# Changing an antibody against a Helicobacter FeoA-like protein

The target is a ferrous iron transporter FeoA-like domain-containing protein from Helicobacter.

Target sequence: MTLYEGIEGQTYKIIQIKTPDETLAHRLLSLGLTKDSQIFLERFSSNKATLAIQINHSKLALRDSEAQIIIVEPL

Starting antibody Fv, with heavy chain (HC) and light chain (LC) each numbered sequentially: VH: QVQLVESGGGLIQPGGSLRLSCAASGFTVSSFDMSWVRQAPGKGLEWVSVIYTNGDTSYADSVKGRFTISRDNSKNTLYLQMNSLRAEDTAVYYCARDGDLPIALAYWGQGTLVTVSS VL: QSALTQPPSASGSPGQSVTISCTGTSSDDDFFLDLSWYQQHPGKAPKLMIYEISNRPSGVPDRFSGSKSGNTASLTVSGLQAEDEADYYCSSVDVKEDSYVFGGGTKLTVL

Backbone model:
Amino acid sequence: MTLYEGIEGQTYKIIQIKTPDETLAHRLLSLGLTKDSQIFLERFSSNKATLAIQINHSKLALRDSEAQIIIVEPL
Amino acid sequence: QVQLVESGGGLIQPGGSLRLSCAASGFTVSSFDMSWVRQAPGKGLEWVSVIYTNGDTSYADSVKGRFTISRDNSKNTLYLQMNSLRAEDTAVYYCARDGDLPIALAYWGQGTLVTVSS
Amino acid sequence: QSALTQPPSASGSPGQSVTISCTGTSSDDDFFLDLSWYQQHPGKAPKLMIYEISNRPSGVPDRFSGSKSGNTASLTVSGLQAEDEADYYCSSVDVKEDSYVFGGGTKLTVL
Repeated sequence: MTLYEGIEGQTYKIIQIKTPDETLAHRLLSLGLTKDSQIFLERFSSNKATLAIQINHSKLALRDSEAQIIIVEPL
Repeated sequence: QVQLVESGGGLIQPGGSLRLSCAASGFTVSSFDMSWVRQAPGKGLEWVSVIYTNGDTSYADSVKGRFTISRDNSKNTLYLQMNSLRAEDTAVYYCARDGDLPIALAYWGQGTLVTVSS
Repeated sequence: QSALTQPPSASGSPGQSVTISCTGTSSDDDFFLDLSWYQQHPGKAPKLMIYEISNRPSGVPDRFSGSKSGNTASLTVSGLQAEDEADYYCSSVDVKEDSYVFGGGTKLTVL
């Protein structure tokens, strides 16, 4: 499942970053979005164009397009 | 080359209405999130409104119910309709394009001045 | 919480390094990694200098650097030049309110 399909208040494990854009993939990895990392889905914006997540004790805002390439599974 | 050019600013009395335009070139306005940001004279930056690529909108509390962001894709132009203007709406108004993937305002217009006074 | 706090001013002599802070209102790991820095010269539009805490857009000199410690982001200008005299704003996204938040701004003076 993608992170975008996730539920607010749930924690997920990252399986992979699925994109042909290696620059985007490298950027997300450098932010700590690595395989087996735990990601807490804090909230979506009202229109679901952005979402707040927690990774490695930090908060990050992601766009919907970024959340759609982050493949996760429930913990 | 990305360009954003605001227009439509001017002097208006309190309670009046004004429509700002932002003509975009070098990109398609509907392909990016687009924002209005304002700056009162001698003050800091204040975000005003956004229109997302899917057409959804959001507003700062200070302007909700009075301002409406919109776009005309055939003219590649962003708009801000400002109604029930108040003295505290006096500012330079900038349009800005959000970056491709980072949530940041990478491209800005030159700004247009709106003055609301008797 | 959505407020970002900056010192109102900073100064340095040519060739020195100056650091401008930006602090979120929460004391814990509530700080977003999506924090940006903007430079604004008088009468000009803001220019994006740093995004995502520490990344420079193309065309921004590497003497501008960003970092984070706890709930505080920092912009460091090394090798200070007269043209660096400007206002500097931090900004982050408030996902709850669907909005950008700007800090109050820091006027950097080159002595």

Nothing here is measured in a lab: all structures and effects on binding are computer predictions.

## 1. HC I103F

The starting antibody has no reliable pose, so HC I103 in CDR-H3 has no known contacts. Suppose it becomes phenylalanine: what happens to binding?

It would likely improve greatly. F103 packs against target strand residues T50, A61, L62 and R63. The broad ring probably covers this surface well enough to anchor the antibody. This mutant becomes the working design.

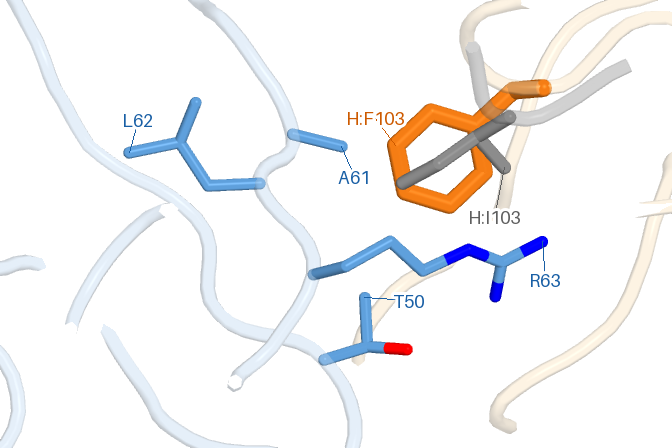
HC I103F, with the old side chain in gray, the new one in orange, and target T50, A61, L62 and R63 in blue. The close-ups each come from a single predicted structure, whose polar contacts are dashed; the discussion ignores those that don't recur across predictions.

## 2. LC L33G

LC L33 in CDR-L1 rests against target S58 and forms a backbone-to-backbone hydrogen bond with target K59. Does glycine leave binding increased, decreased or unchanged?

Decreased, by prediction. The backbone bond survives, but the S58 packing disappears. Glycine may also loosen the loop where it pairs with the target strand. Leucine stays.

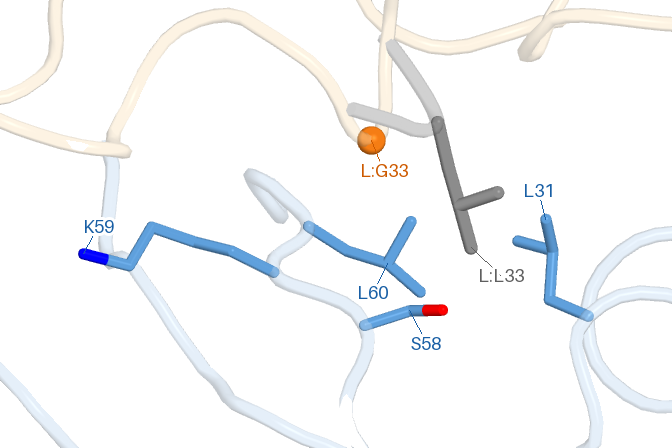
LC L33G beside target L31, S58, K59 and L60.

## 3. HC T57Y and LC L33Y

HC T57 in CDR-H2 grazes target N47, while LC L33 contacts target S58 and K59. How do two tyrosines affect affinity?

Predicted affinity falls sharply. HC Y57 makes a backbone hydrogen bond to target N47. LC Y33 hydrogen-bonds to target E42 and packs on A52, K59 and L60, but its backbone pairing with K59 is gone. That loss may outweigh the gains, though neither change is tested alone. Both are dropped.

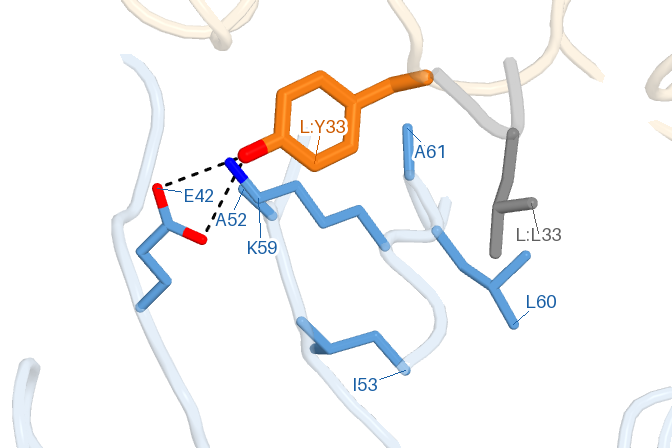
LC L33Y near target E42, A52, K59 and L60, with the old binder laid onto the new pose.

## 4. LC F31A

LC F31 in CDR-L1 only brushes target K59. What would happen to binding with alanine here?

It would probably weaken greatly, and the mutant has no dependable pose. So faint a contact does not explain this, although the ring might support the loop's shape. The working design keeps F31.

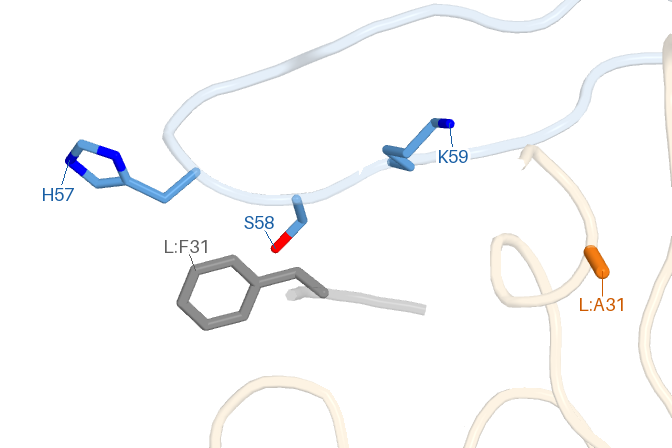
LC F31A near target H57, S58 and K59, with the mutant laid onto the earlier design's pose.

## 5. LC D29W/E52L

LC D29 in CDR-L1 grazes target K59. LC E52 in CDR-L2 packs on target helix residues R27 and L31, forming a salt bridge with R27. Does replacing both acids raise binding, lower it or leave it alone?

The prediction is lower binding. W29 finds no stable contact, and L52 keeps only target L31. LC Y100 also loses a hydrogen bond to target R63. The missing salt bridge is a plausible cause, but the changes cannot be separated. Neither is kept.

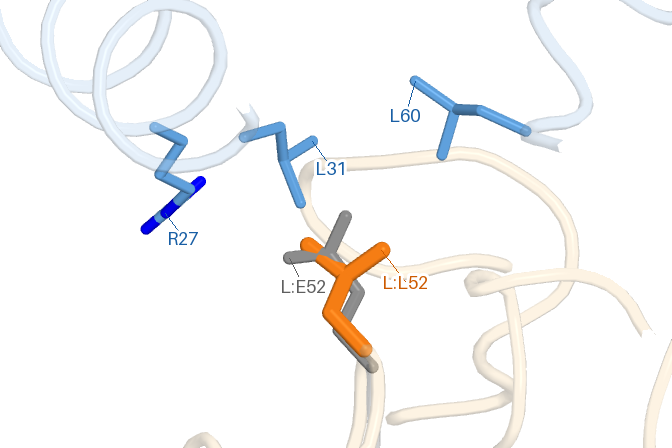
LC E52L with target R27, L31 and L60.

## 6. HC D56K/P102A

HC D56 in CDR-H2 barely reaches target N47, and HC P102 in CDR-H3 lies against target R27. What is the effect of this pair on affinity?

Predicted affinity increases. K56 hydrogen-bonds to the backbone of target N47 and K48, packs on A49 and forms a salt bridge with D64. HC A102 makes a backbone hydrogen bond to target R63. Lysine's reach and charge seem suited to this loop and its neighboring acid, while removing proline frees a backbone NH. Either could contribute, and both enter the working design.

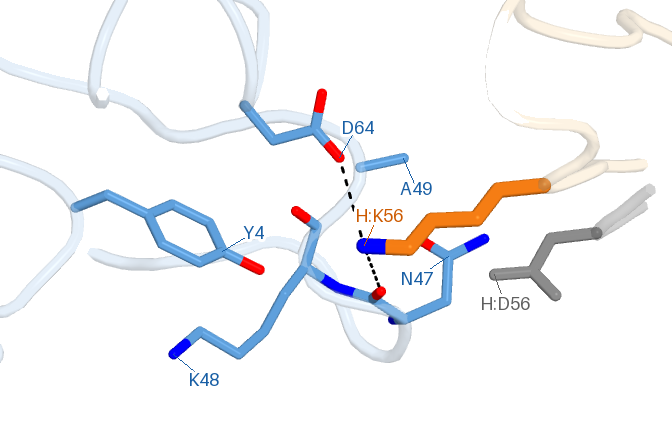
HC D56K with target Y4, N47, K48, A49 and D64.

## 7. HC Y52F/T57R

In CDR-H2, HC Y52 packs on target A49 and T50, and HC T57 has a backbone hydrogen bond to target N47. Suppose both changes are introduced: how does binding respond?

Probably very little. F52 and R57 preserve those contacts, suggesting that the ring at 52 and the backbone at 57 do the work. The working design stays as it is.

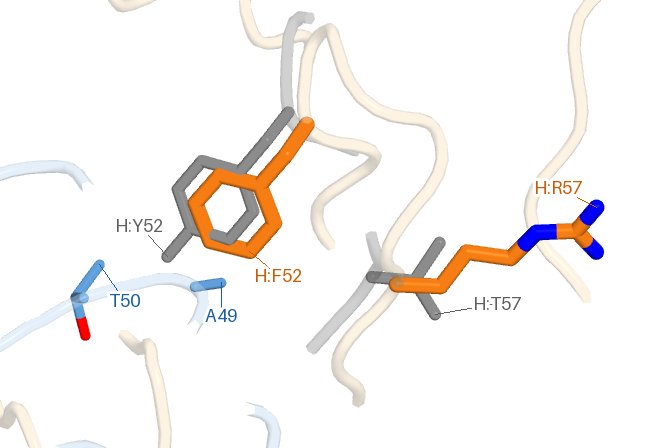
HC Y52F/T57R with target A49 and T50.

## 8. HC K56D and LC F31D

HC K56 engages target N47, K48, A49 and D64, while LC F31 skims target K59. With aspartate at both positions, is binding increased, decreased or unchanged?

Greatly decreased, in the prediction. HC D56 only grazes target N47 and A49, and LC D31 holds no steady contact. LC L33 also loses its backbone pairing with target K59. Both an acid near target D64 and a disturbed CDR-L1 could be costly. Neither change is kept.

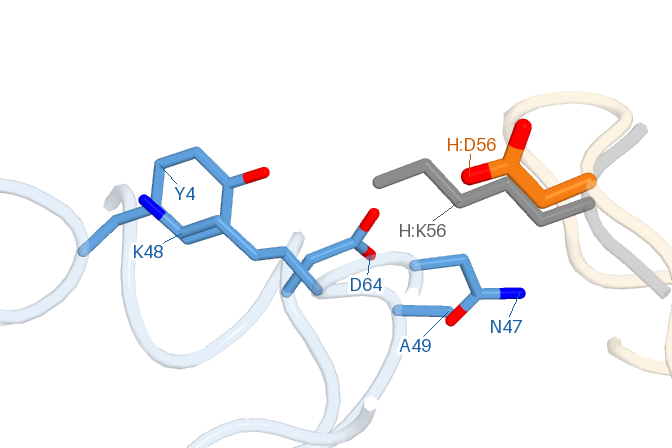
HC K56D with target Y4, N47, K48, A49 and D64.

## 9. HC D33I

HC D33 in CDR-H1 packs against target R63 and forms a salt bridge with it. How does isoleucine affect affinity?

Computed affinity decreases. I33 still touches R63 but cannot pair with its charge, and HC K56 loses its contacts with target K48, A49 and D64. The salt bridge may help position the neighboring CDR-H2. Aspartate stays.

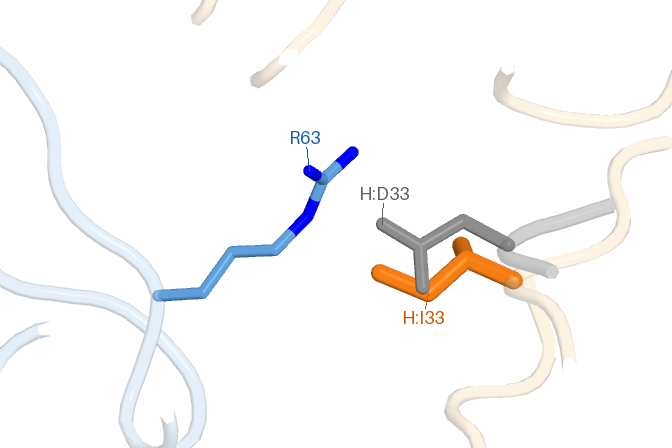
HC D33I beside target R63.

## 10. LC D34N

LC D34 in CDR-L1 packs on target A61 and hydrogen-bonds to its backbone. What would asparagine do to binding?

Binding would likely improve. N34 makes the same contacts, LC D98 gains packing on target S45, and HC A102 loses its bond to target R63. These shifts offer no clear explanation, but a neutral amide may be easier to bury against the strand than a charged acid. N34 joins the working design.

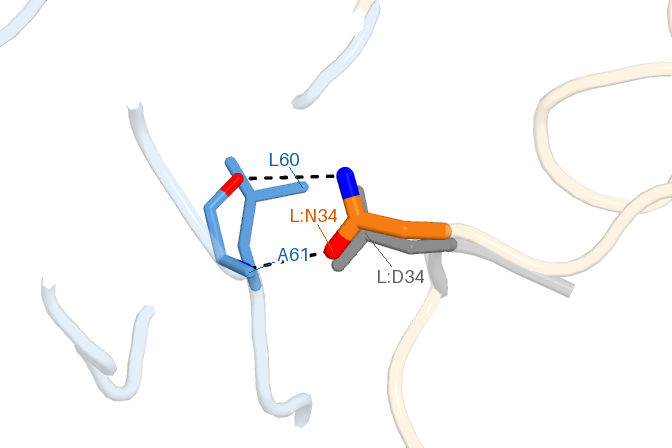
LC D34N with target L60 and A61.

## 11. LC F31A

LC F31 still just brushes target K59, but the working design now includes HC D56K/P102A and LC D34N. Does alanine raise, lower or preserve binding in this setting?

Predicted binding is essentially unchanged. A31 also grazes K59, although LC D30 loses its salt bridge with that residue. Compared with mutant 4, the interface may now be secure enough to spare the ring. The change is not adopted.

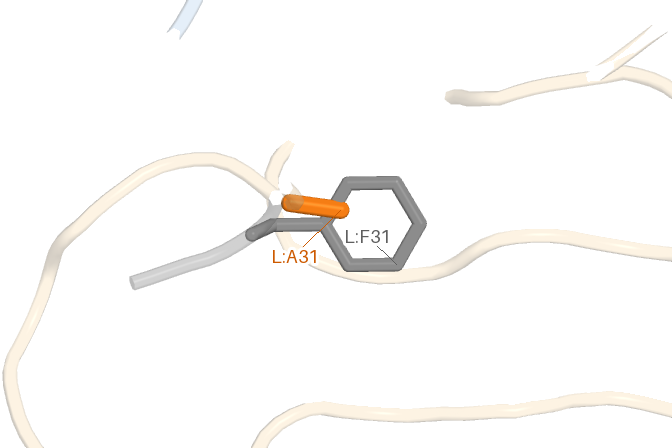
LC F31A, with no target residue close enough to be drawn.

## 12. LC F31A/F32M

Next to the lightly touching LC F31, LC F32 covers target A52, K59, L60 and A61. What does replacing both rings do to affinity?

No discernible effect is predicted. M32 forms a backbone-to-backbone hydrogen bond with target K59, while A31 takes over packing on K59, L60 and A61. The loop appears to shift and compensate. The working design keeps both phenylalanines.

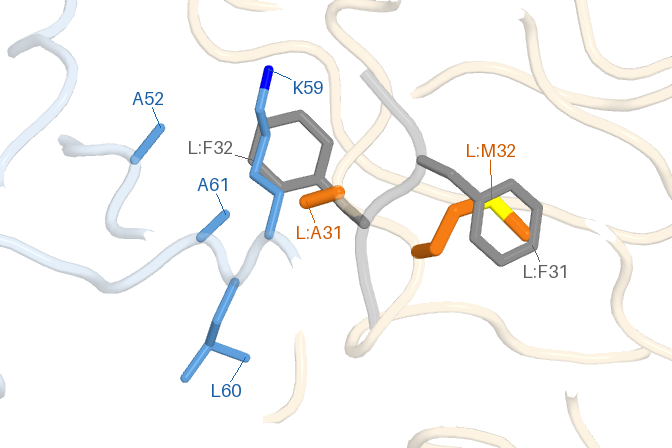
LC F31A/F32M with target A52, K59, L60 and A61.

## 13. LC K96A

LC K96 in CDR-L3 lies against target R43. Suppose it is shortened to alanine: what happens to binding?

Probably little at all. A96 still packs on R43, so lysine's long, charged end seems dispensable. With no gain, K96 stays.

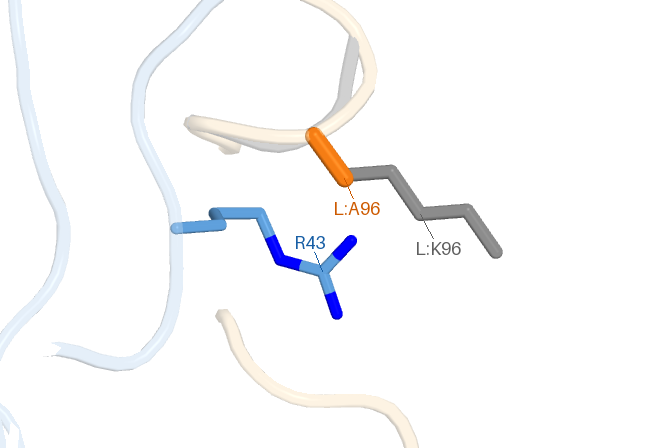
LC K96A beside target R43.

## 14. LC N34Y

LC N34 sits against target A61 and hydrogen-bonds to its backbone. Is binding with tyrosine increased, decreased or unchanged?

Sharply decreased, by prediction, and no reliable pose emerges. The ring is probably too bulky to reproduce asparagine's close approach to the strand. N34 stays.

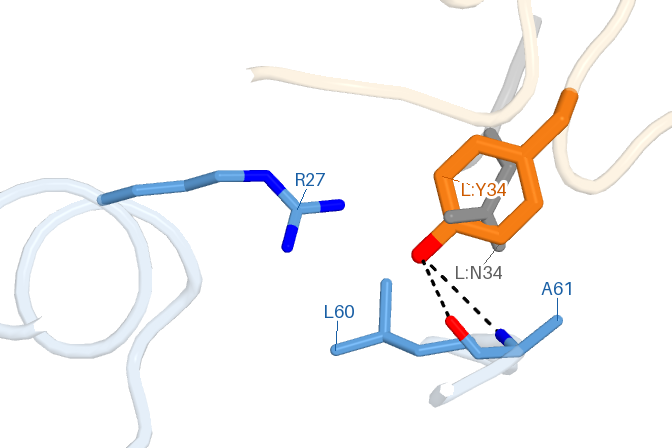
LC N34Y with target R27, L60 and A61.

## 15. LC N34R

How does affinity respond when LC N34, the partner of target A61, becomes a long, flexible arginine?

Modelled affinity decreases. R34 keeps the A61 contacts, adds packing on target L60 and forms a salt bridge with target E66. However, LC D30 loses its salt bridge with target K59, and LC F32 loses target A52 and L60. Accommodating arginine seems to displace its neighbors, so the change is dropped.

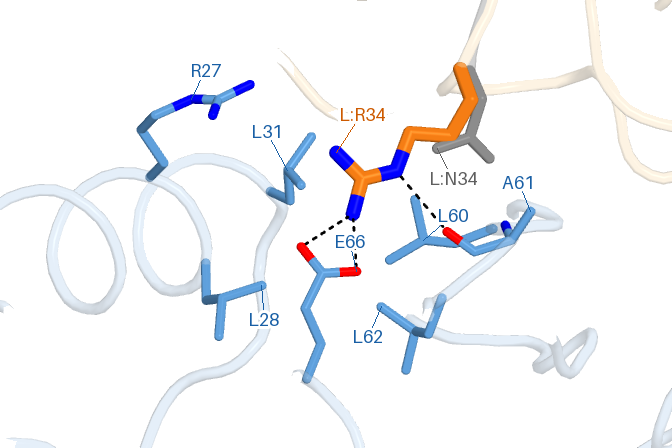
LC N34R with target R27, L31, L60, A61 and E66.

## 16. LC D98N

LC D98 in CDR-L3 rests on target loop residue S45. What would happen to binding if it became asparagine?

It would probably stay much the same. N98 keeps S45 and adds a hydrogen bond to target N47, which may merely replace a bond to water. The working design retains D98.

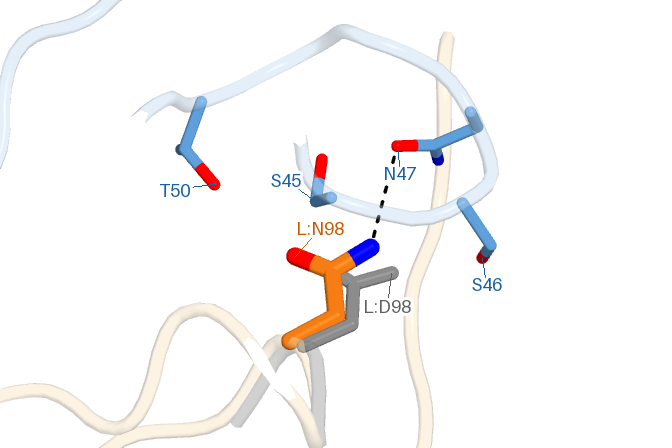
LC D98N with target S45, S46, N47 and T50.

## 17. HC K56Y and LC F32Y

HC K56 contacts target Y4, N47, K48, A49 and D64, while LC F32 covers target A52 and K59 through A61. Do tyrosines at both sites raise, lower or preserve binding?

Binding is predicted to be about unchanged. LC Y32 keeps the same packing, but HC Y56 only rests on target N47, giving up lysine's hydrogen bonds and salt bridge. Those bonds may matter less than they appear to, unless Y32 offsets their loss. Neither change is adopted.

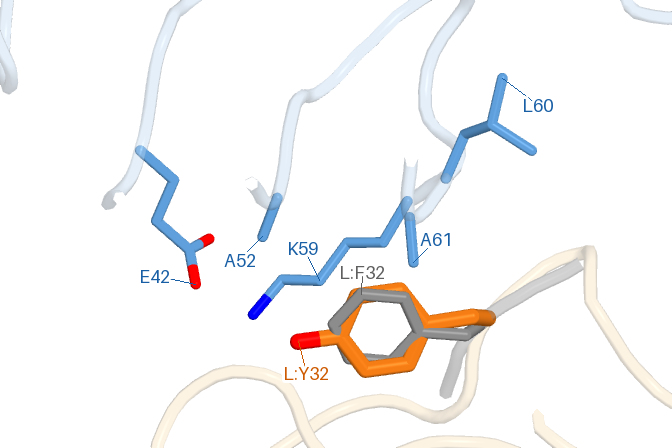
LC F32Y with target E42, A52, K59, L60 and A61.

## 18. LC N34F

LC N34 both packs and hydrogen-bonds at target A61. What is the effect of phenylalanine on affinity?

Predicted affinity drops steeply. F34 packs on target L31, L60 and A61 but loses the hydrogen bond. LC L33 also loses target S58, and LC E52 loses target L31. As with tyrosine and arginine, a large side chain seems to crowd this site. N34 stays.

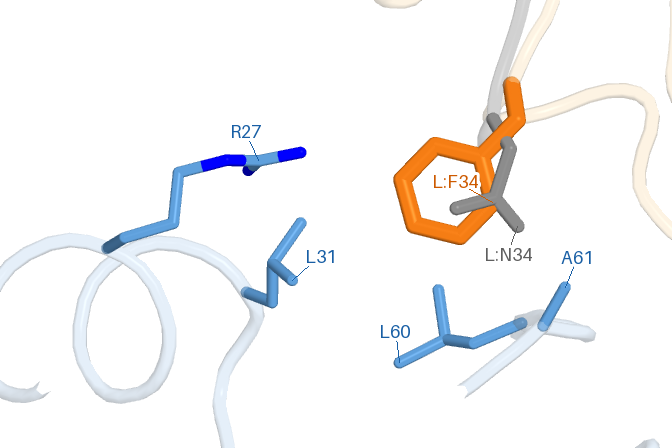
LC N34F with target R27, L31, L60 and A61.

## What the predictions favor

The best design is mutant 10, which carries HC D56K/P102A/I103F and LC D34N. It has a confidently modelled interface and is predicted to bind far better than the start.

Final sequence: VH: QVQLVESGGGLIQPGGSLRLSCAASGFTVSSFDMSWVRQAPGKGLEWVSVIYTNGKTSYADSVKGRFTISRDNSKNTLYLQMNSLRAEDTAVYYCARDGDLAFALAYWGQGTLVTVSS VL: QSALTQPPSASGSPGQSVTISCTGTSSDDDFFLNLSWYQQHPGKAPKLMIYEISNRPSGVPDRFSGSKSGNTASLTVSGLQAEDEADYYCSSVDVKEDSYVFGGGTKLTVL

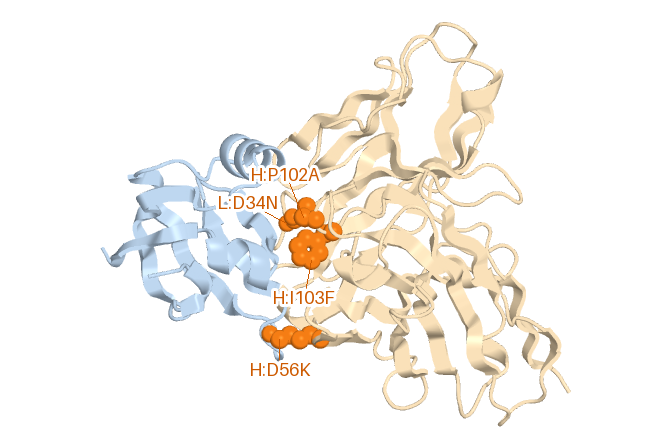
The final complex, with the target in pale blue, the binder in pale orange and side chains that differ from the start as orange spheres.

The predictions favor an aromatic ring at HC 103, covering target T50 and A61 through R63, and an acid at HC 33 to pair with R63. HC D98 also pairs with that arginine, though it is never varied. Along the same target strand, they favor leucine at LC 33, with its backbone bonded to K59, and a small, neutral hydrogen-bonding side chain at LC 34.

Support is less direct for the acid at LC 52, facing target R27, and for lysine at HC 56, near target D64, because both change only in pairs. HC 52 and 57 and LC 32, 96 and 98 tolerate the replacements tried, while tolerance at LC 31 depends on the rest of the design.

The predictions argue against bulk at LC 34, glycine at LC 33, removing the charge at HC 33 and, more tentatively, an acid at HC 56. Above all, they disfavor new contacts that come at the expense of CDR-L1's fit along the target strand.